Editing an antibody Fv against a universal stress protein

The starting design is an antibody Fv that rests both variable domains across helices, strands and loops of its target, a universal stress protein from Syntrophobacteraceae. All structures and binding outcomes here are computed predictions, and none comes from an assay.

Target: MIQRILVAFRFSQAAMAALKMAAHLARVHGARLQVFHALDYRLLHPQTPDERVLQMTREAEERFTRECRPLLEGVWHYGFNCWEADPAVEVVKLAEETRADLVVVGCHQVGDRPGITRLGMIGITIAQTAPCSVLLVPCPREPKEASSP

Starting design: VH: DVQLQESGPSLVKPSQTLSLTCSVTGDSIDEYLISWIRKFPGNRLEYMGFVNPTGIARYNPSLKSRISITRDTSKNQYYLDLNSVTTEDTATYYCANHRLAYWGQGTLVTVSA VL: DIVLTQSPATLSVTPGNSVSLSCRASQSEGQELHWYQQKSHESPRLLIKYALRRMSGIPSRFSGSGSGTDFTLSINSVETEDFGMYFCQQSLRGYYTFGGGTKLEIK

Here is the predicted structure of the unmutated complex.
């Protein structure tokens, strides 16, 4: 049923929540997990050298290994990819190319009110155009403090 | 930097299978998919298809019944097979990375009786 | 699938003059349009990605513009090494497609 999960990933609290959920689902279903992080070309100066983009890709891979791989323990097959792209377009293309069964996207809650969730234009585009089910994972607004005596 | 190099026969007879290999070296960041593209004598480019890291391939519909693109991850090699060729398949064949930023040097394949 | 129509098919220019090459898409593709140069006996060379982003090592006389369905590659002050074929390519969905090309030749 669910055999291939794709995560639209950024280094953000919302995306970490999405990654944790995706990892859980991958463990439960024995699914392959692919994590994709776009270096959005619209946020780069048009003259940004390709060498700098490559450096940013390497930095993202190192950061993923350091910050995120511990969250993926027990996932039998996972990978991380990062390259220059339009995030929403590329996630949809990757979902088609890999035959993903599920795309997981984090979303941000707006303000302090429960139930108000902001799905940015990237998330909206993914939800409208993905070739498969899309799971939206809200970011927890505030972590609970650990109880201590 | 990724580097790609095509290899295979330069002459194939009609009705045979054209088989080419793409050997890939260098930085794996840029090689997620490998694509095959061909250029006909009239300077027209045709995207033939790709294969992804898990072996899933997609093909140009005009070629779907005749084409196979596969990979051997242990050798970092990618293969193109085109069945039942005719003289209309005479072209220079290229492999290229995911974003078509890095191309092999190309190999001319002539289909002639 | 997305059909890309390039015009003109051939463009003759005296070195030093400026030119514009057109690519029109059969449906909107945002900025998922890329430009390639191919000289005789060479592989295609990516010049401009995502309609606007010049690749490293490509001279500043090359620039791209447009979005949606209408795209332009501009070359200011054409140099003799610029002559050859120019192709546009779409990357929006599925397998990619190429335009028919524009041949840039010396007048």
């Amino acid at each position: 049923m669910i055999q291939r999960i794709l995560v639209a990933f950024r280094f953000s609290q919302a995306a970490m929540a999405a990654l944790k959920m995706a990892a859980h689902l991958a463990r439960v279903h024995g699914a392959r997990l692919q994590v994709f992080h776009a270096l959005d070309y619209r946020l780069l100066h048009p003259q940004t050298p390709d060498e700098r983009v490559l450096q940013m890709t390497r930095e993202a891979e190192e950061r993923f290994t350091r910050e995120c791989r511990p969250l993926l323990e027990g996932v039998w097959h996972y990978g991380f990819n990062c390259w220059e792209a339009d995030p929403a377009v590329e996630v949809v293309k990757l979902a088609e190319e890999t035959r993903a069964d599920l795309v997981v996207v984090g979303c941000h809650q707006v303000g302090d009110r429960p139930g108000i969730t902001r799905l940015g234009m990237i998330g909206i585009t993914i939800a409208q155009t993905a070739p498969c089910s899309v799971l939206l994972v809200p970011c927890p607004r505030e972590p609970k403090e650990a109880s201590s005596p | 930097d990724v580097q790609l190099q095509e290899s295979g026969p330069s002459l194939v007879k009609p009705s045979q299978t054209l088989s080419l290999t793409c050997s890939v070296t260098g930085d794996s960041i840029d090689e997620y998919l490998i694509s095959w593209i061909r250029k006909f004598p009239g300077n027209r480019l045709e995207y033939m298809g790709f294969v992804n890291p898990t072996g899933i391939a997609r093909y140009n519909p005009s070629l779907k019944s005749r084409i196979s693109i596969t990979r051997d991850t242990s050798k970092n090699q990618y293969y193109l097979d085109l069945n039942s060729v005719t003289t209309e398949d005479t072209a220079t064949y290229y492999c290229a990375n995911h974003r078509l930023a890095y191309w092999g040097q190309g190999t001319l394949v002539t289909v002639s009786a | 699938d997305i059909v890309l129509t390039q015009s003109p098919a051939t463009l003759s220019v005296t070195p030093g003059n400026s030119v514009s090459l057109s690519c029109r898409a059969s449906q909107s593709e945002g900025q998922e349009l890329h430009w390639y140069q191919q000289k005789s006996h060479e592989s295609p060379r990516l010049l401009i990605k995502y309609a606007l982003r010049r690749m490293s090592g490509i001279p500043s006389r090359f620039s791209g513009s447009g979005s949606g369905t209408d795209f332009t590659l501009s070359i200011n002050s054409v140099e003799t090494e610029d002559f050859g074929m120019y192709f546009c390519q779409q990357s929006l969905r599925g397998y990619y497609t190429f335009g028919g090309g524009t041949k840039l030749e010396i007048k």

Numbering is sequential along each chain. Binder residues carry VH or VL; all others are the target's. VH Tyr32, VH His98 and VH Arg99 gather around Trp83, while VL Tyr50 lies against Tyr41 and Glu84. Each trial edits the parent, the best design so far.

Trial 1. What do VH L33F and VH I56D do? Result: They are expected to hurt, so the parent stays. The phenylalanine reaches Trp83 and Leu94, while the aspartate trades packing on Thr98 and Arg99 for a salt bridge to Arg4. That trade may be unfavorable, but neither edit is tested alone.

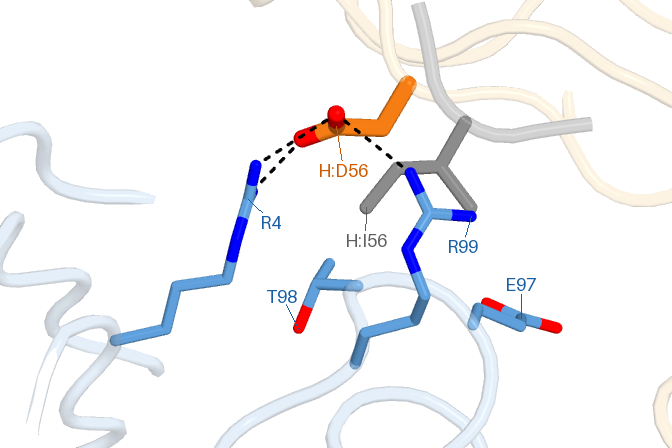
VH I56D is shown with target Arg4, Glu97, Thr98 and Arg99, the old side chain gray, the new orange and the target blue. Only one of the repeated predictions is pictured each time, with dashes for its possible hydrogen bonds; the text counts only contacts that most of the models share.

Trial 2. How do VH E31R, VH T54F and VL G94S fare? Result: This set is expected to help and is carried forward. Three positions without stable contacts now engage: the arginine pairs with Glu61, the phenylalanine covers Gln34 and Thr98, and the serine hydrogen-bonds to Glu97. The wider interface probably explains the gain.

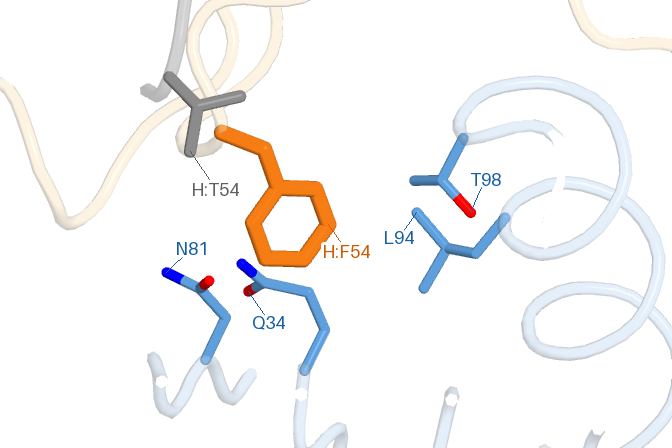
VH T54F appears with target Gln34, Asn81, Leu94 and Thr98, the old binder overlaid on the new pose.

Trial 3. What follows from VL E32S and VL R53I? Result: Little change is expected, and neither is kept. The serine removes a like charge near Asp86 but only grazes Val89. The isoleucine packs against Tyr41 and Pro46, giving up hydrogen bonds to the Tyr41 and Leu44 backbone. Gains and losses may cancel.

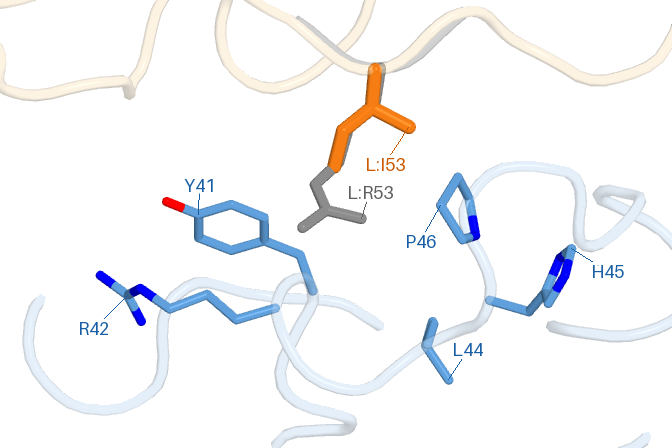
VL R53I is shown near target Tyr41, Leu44 and Pro46.

Trial 4. What about VH D27S with VH R31F? Result: The pair is expected to be neutral, leaving the parent in place. Salt bridges to Arg58 and Glu61 disappear, and neither replacement holds a contact. Those bridges may be worth little, or new packing by VH Tyr32 on Trp83 and Leu94 may compensate.

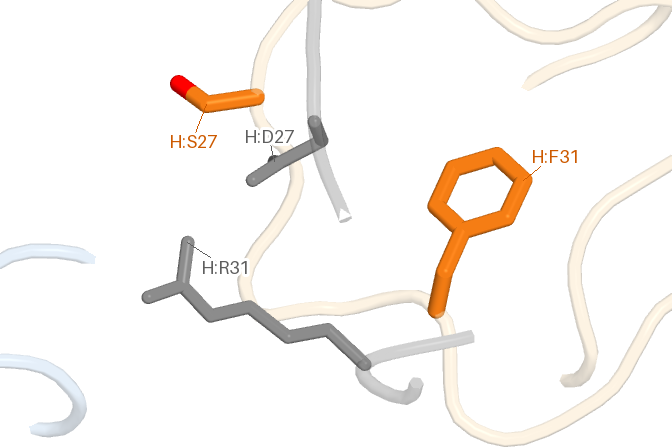
VH R31F and VH D27S appear with the old binder overlaid on the new pose and no target residue near enough to draw.

Trial 5. How do VH F50G, VH Y102D and VL Y50K compare with the parent? Result: They are expected to hurt and are dropped. VH position 50 loses Glu97, VH position 102 loses Asp50 and Leu54, and the lysine keeps Tyr41 but not Glu84. Removing these aromatic rings probably costs useful packing.

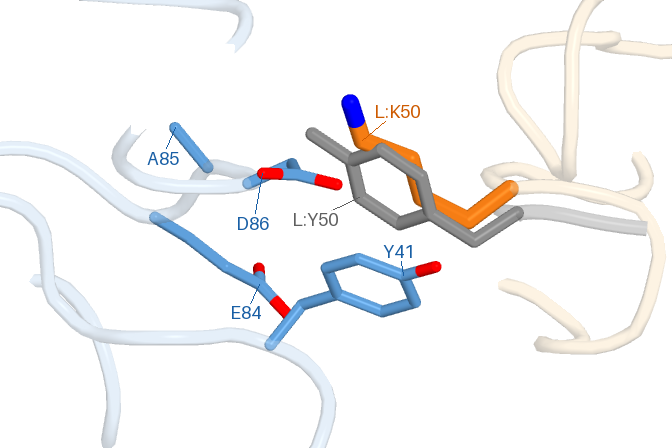
VL Y50K is shown with target Tyr41, Glu84, Ala85 and Asp86.

Trial 6. What happens with VL Y50I and VL Y96E? Result: The parent stays, as these edits are expected to hurt. The glutamate forms a salt bridge to Lys93, which its predecessor only brushed. However, the isoleucine loses packing on Glu84, and VH His98 loses its hydrogen bond to Glu90. The new bridge apparently cannot cover such losses.

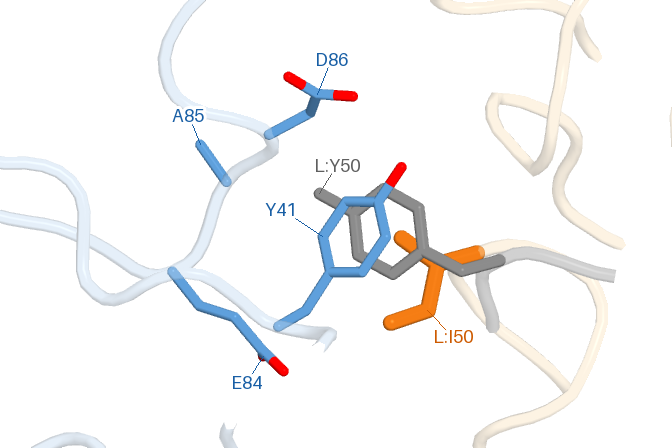
VL Y50I is shown with target Tyr41, Glu84, Ala85 and Asp86.

Trial 7. What is the effect of VH H98Y and VL M55R? Result: Together they are expected to help, and both are kept. The tyrosine exchanges the histidine's contacts with Trp83 and Glu90 for packing along a helix at Asp50, Val53 and Leu54. The arginine pairs with Asp50, where methionine had no lasting contact. Ring packing, charge pairing or both could be responsible.

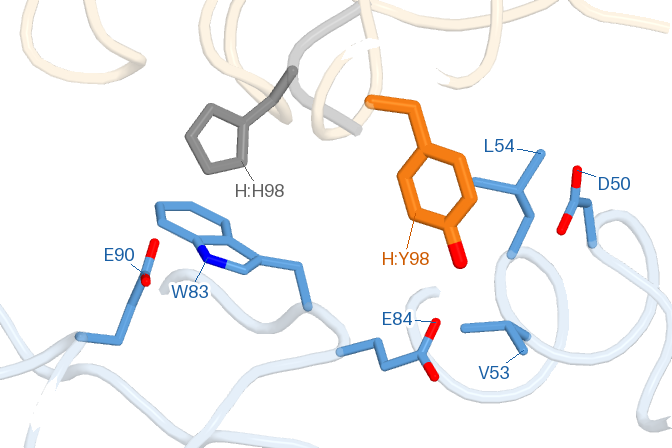
VH H98Y appears among target Asp50, Val53, Leu54, Trp83 and Glu90.

Trial 8. What do VH F54V, VH R99K and VL Y50R do? Result: The combination is expected to hurt and is set aside. Valine keeps Gln34 and Thr98 but falls short of Leu94. Lysine retains the Glu90 bridge and adds Trp83 and the Glu84 backbone, while the new arginine keeps Tyr41 and adds Ala85. Losing the rings may outweigh these additions.

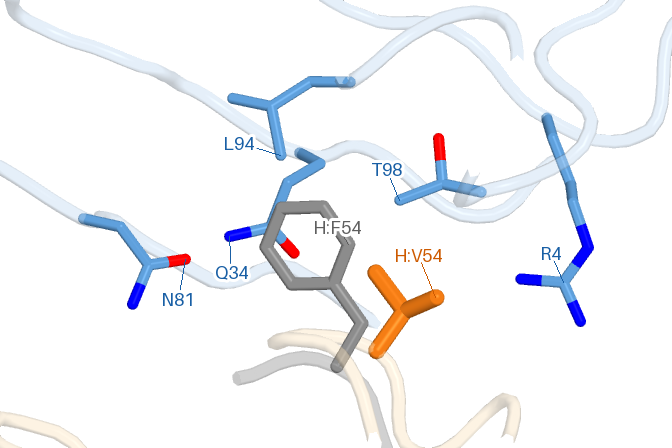
VH F54V is shown near target Gln34, Leu94 and Thr98.

Trial 9. How do VH Y32N and VH F50M fare? Result: They are expected to make little difference, and the parent remains. The tyrosine's packing on Leu54 and Trp83 goes, as does the phenylalanine's on Glu97. Neighbors may fill in, since VH Leu33 meets Trp83 and VH Asn52 engages Thr98 and the Glu97 backbone.

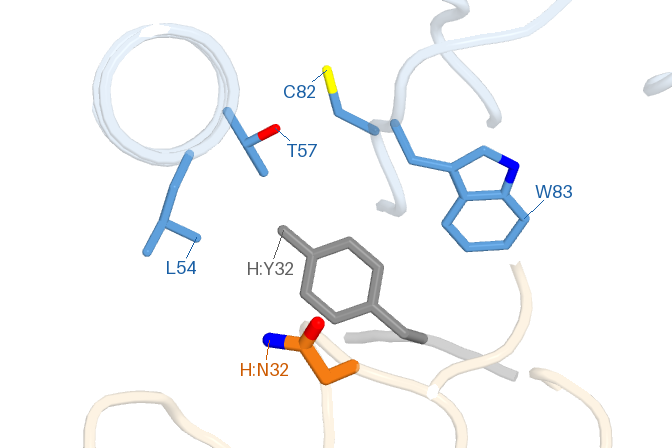
VH Y32N appears with target Leu54, Thr57, Cys82 and Trp83.

Trial 10. What comes of VH F54Y, VL E32W and VL Y50L? Result: These are expected to hurt badly and are discarded. The original residues touch Gln34, Leu94 and Thr98 from VH, and Val89 and Tyr41 from VL. The edited Fv cannot be placed reliably, so no new contacts explain the loss.

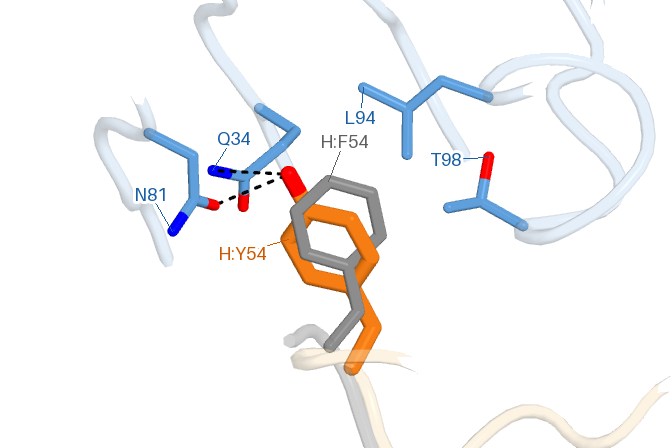
VH F54Y is shown with target Gln34, Asn81, Leu94 and Thr98.

Trial 11. What about VL S56R with VL L92V? Result: No real change is expected, and neither is retained. Arginine preserves the serine's hydrogen bond to the Gln47 backbone and adds Pro49. Valine, like leucine, only skims the target, so the interface is much as before.

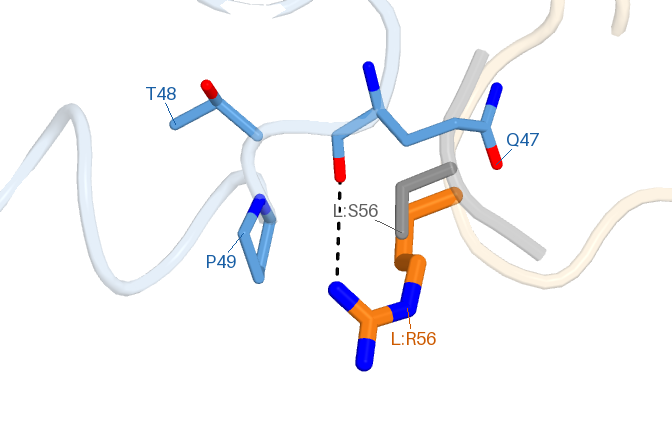
VL S56R appears beside target Gln47, Thr48 and Pro49.

Trial 12. What follows from VH F54N, VL K49Y and VL R55N? Result: The edits are expected to hurt greatly, so the parent stands. The Fv shifts pose, with VH Asn54 on Trp83, VL Tyr49 on His45 and Pro46, and VL Asn55 on Gln47. The lost phenylalanine packing and salt bridges to Glu84 and Asp50 may be what anchors the parent's pose.

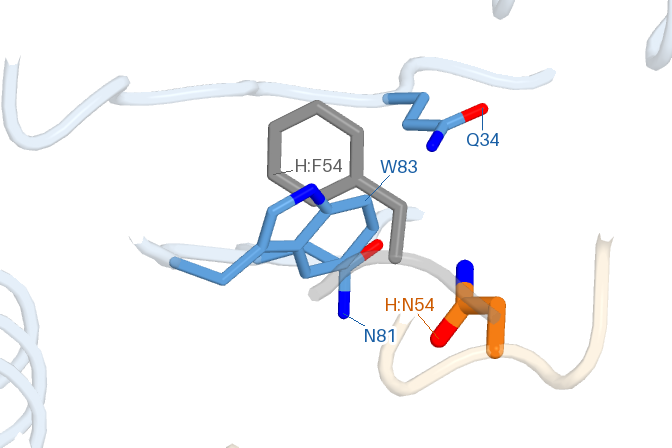
VH F54N appears with target Gln34, Asn81 and Trp83, the old binder overlaid on the new pose.

Trial 13. How do VH Y32T, VL Y50L and VL S91T compare with the parent? Result: Expected to hurt severely, they are not kept. VH Thr32 lets go of Leu54 and Trp83, but VL Leu50 still meets Tyr41 and VL Thr91 keeps the hydrogen bond from its backbone to Lys93. These contacts do not explain so large a drop.

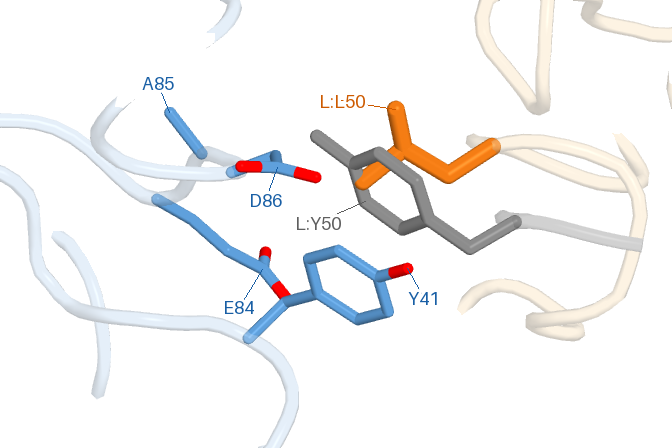
VL Y50L is shown with target Tyr41, Glu84, Ala85 and Asp86.

Trial 14. What happens with VL E32L and VL Y50R? Result: This pair is expected to hurt a great deal and is dropped. Leucine keeps Val89 while removing the like charge near Asp86, and arginine keeps Tyr41 while adding a bridge to Glu84. The contacts look favorable and leave the result unexplained, though the tyrosine's shape may matter.

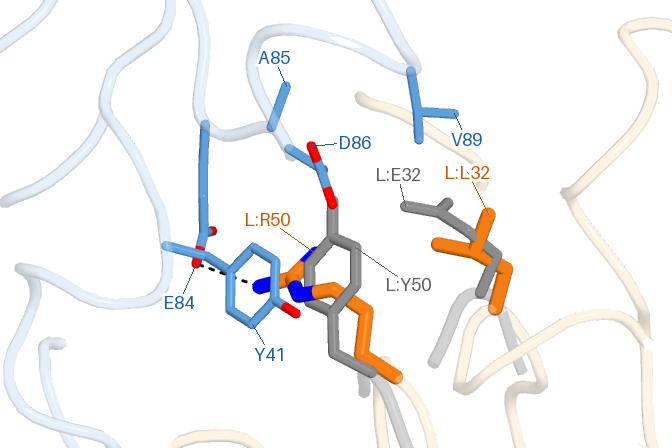
VL Y50R and VL E32L appear with target Tyr41, Glu84, Asp86 and Val89.

The best design comes from trial 7 and is predicted to bind far better than the start. It carries VH E31R, T54F and H98Y, plus VL M55R and G94S.

Final design: VH: DVQLQESGPSLVKPSQTLSLTCSVTGDSIDRYLISWIRKFPGNRLEYMGFVNPFGIARYNPSLKSRISITRDTSKNQYYLDLNSVTTEDTATYYCANYRLAYWGQGTLVTVSA VL: DIVLTQSPATLSVTPGNSVSLSCRASQSEGQELHWYQQKSHESPRLLIKYALRRRSGIPSRFSGSGSGTDFTLSINSVETEDFGMYFCQQSLRSYYTFGGGTKLEIK

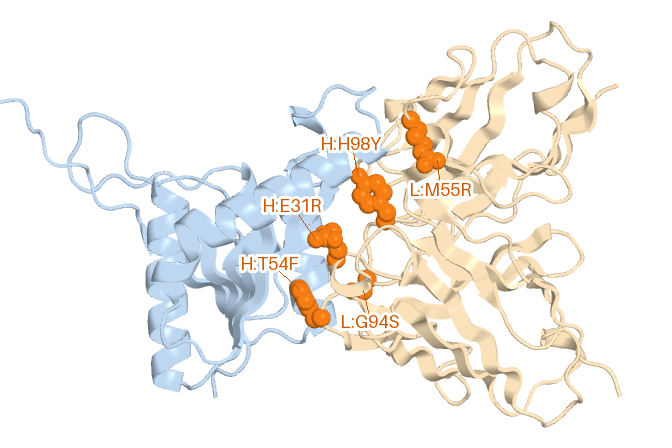
The final complex shows the target in pale blue, the binder in pale orange and side chains changed from the start as orange spheres.

The predictions favor aromatic packing at VH Phe54, over Gln34, Leu94 and Thr98, and at VH Tyr98, along Asp50, Val53 and Leu54. They also favor positive charges facing the target's acids, with VL Lys49 at Glu84 and VL Arg55 at Asp50. VL Tyr50, against Tyr41, seems worth preserving, since every set replacing it fares worse, as does every set replacing VH Phe54. Because edits always come in groups, these assignments are inferences.

VH positions 27 and 31 and VL positions 53, 56 and 92 appear more tolerant. The predictions discourage giving up the key rings for extra salt bridges, or stripping the positive charges that face Asp50 and Glu84.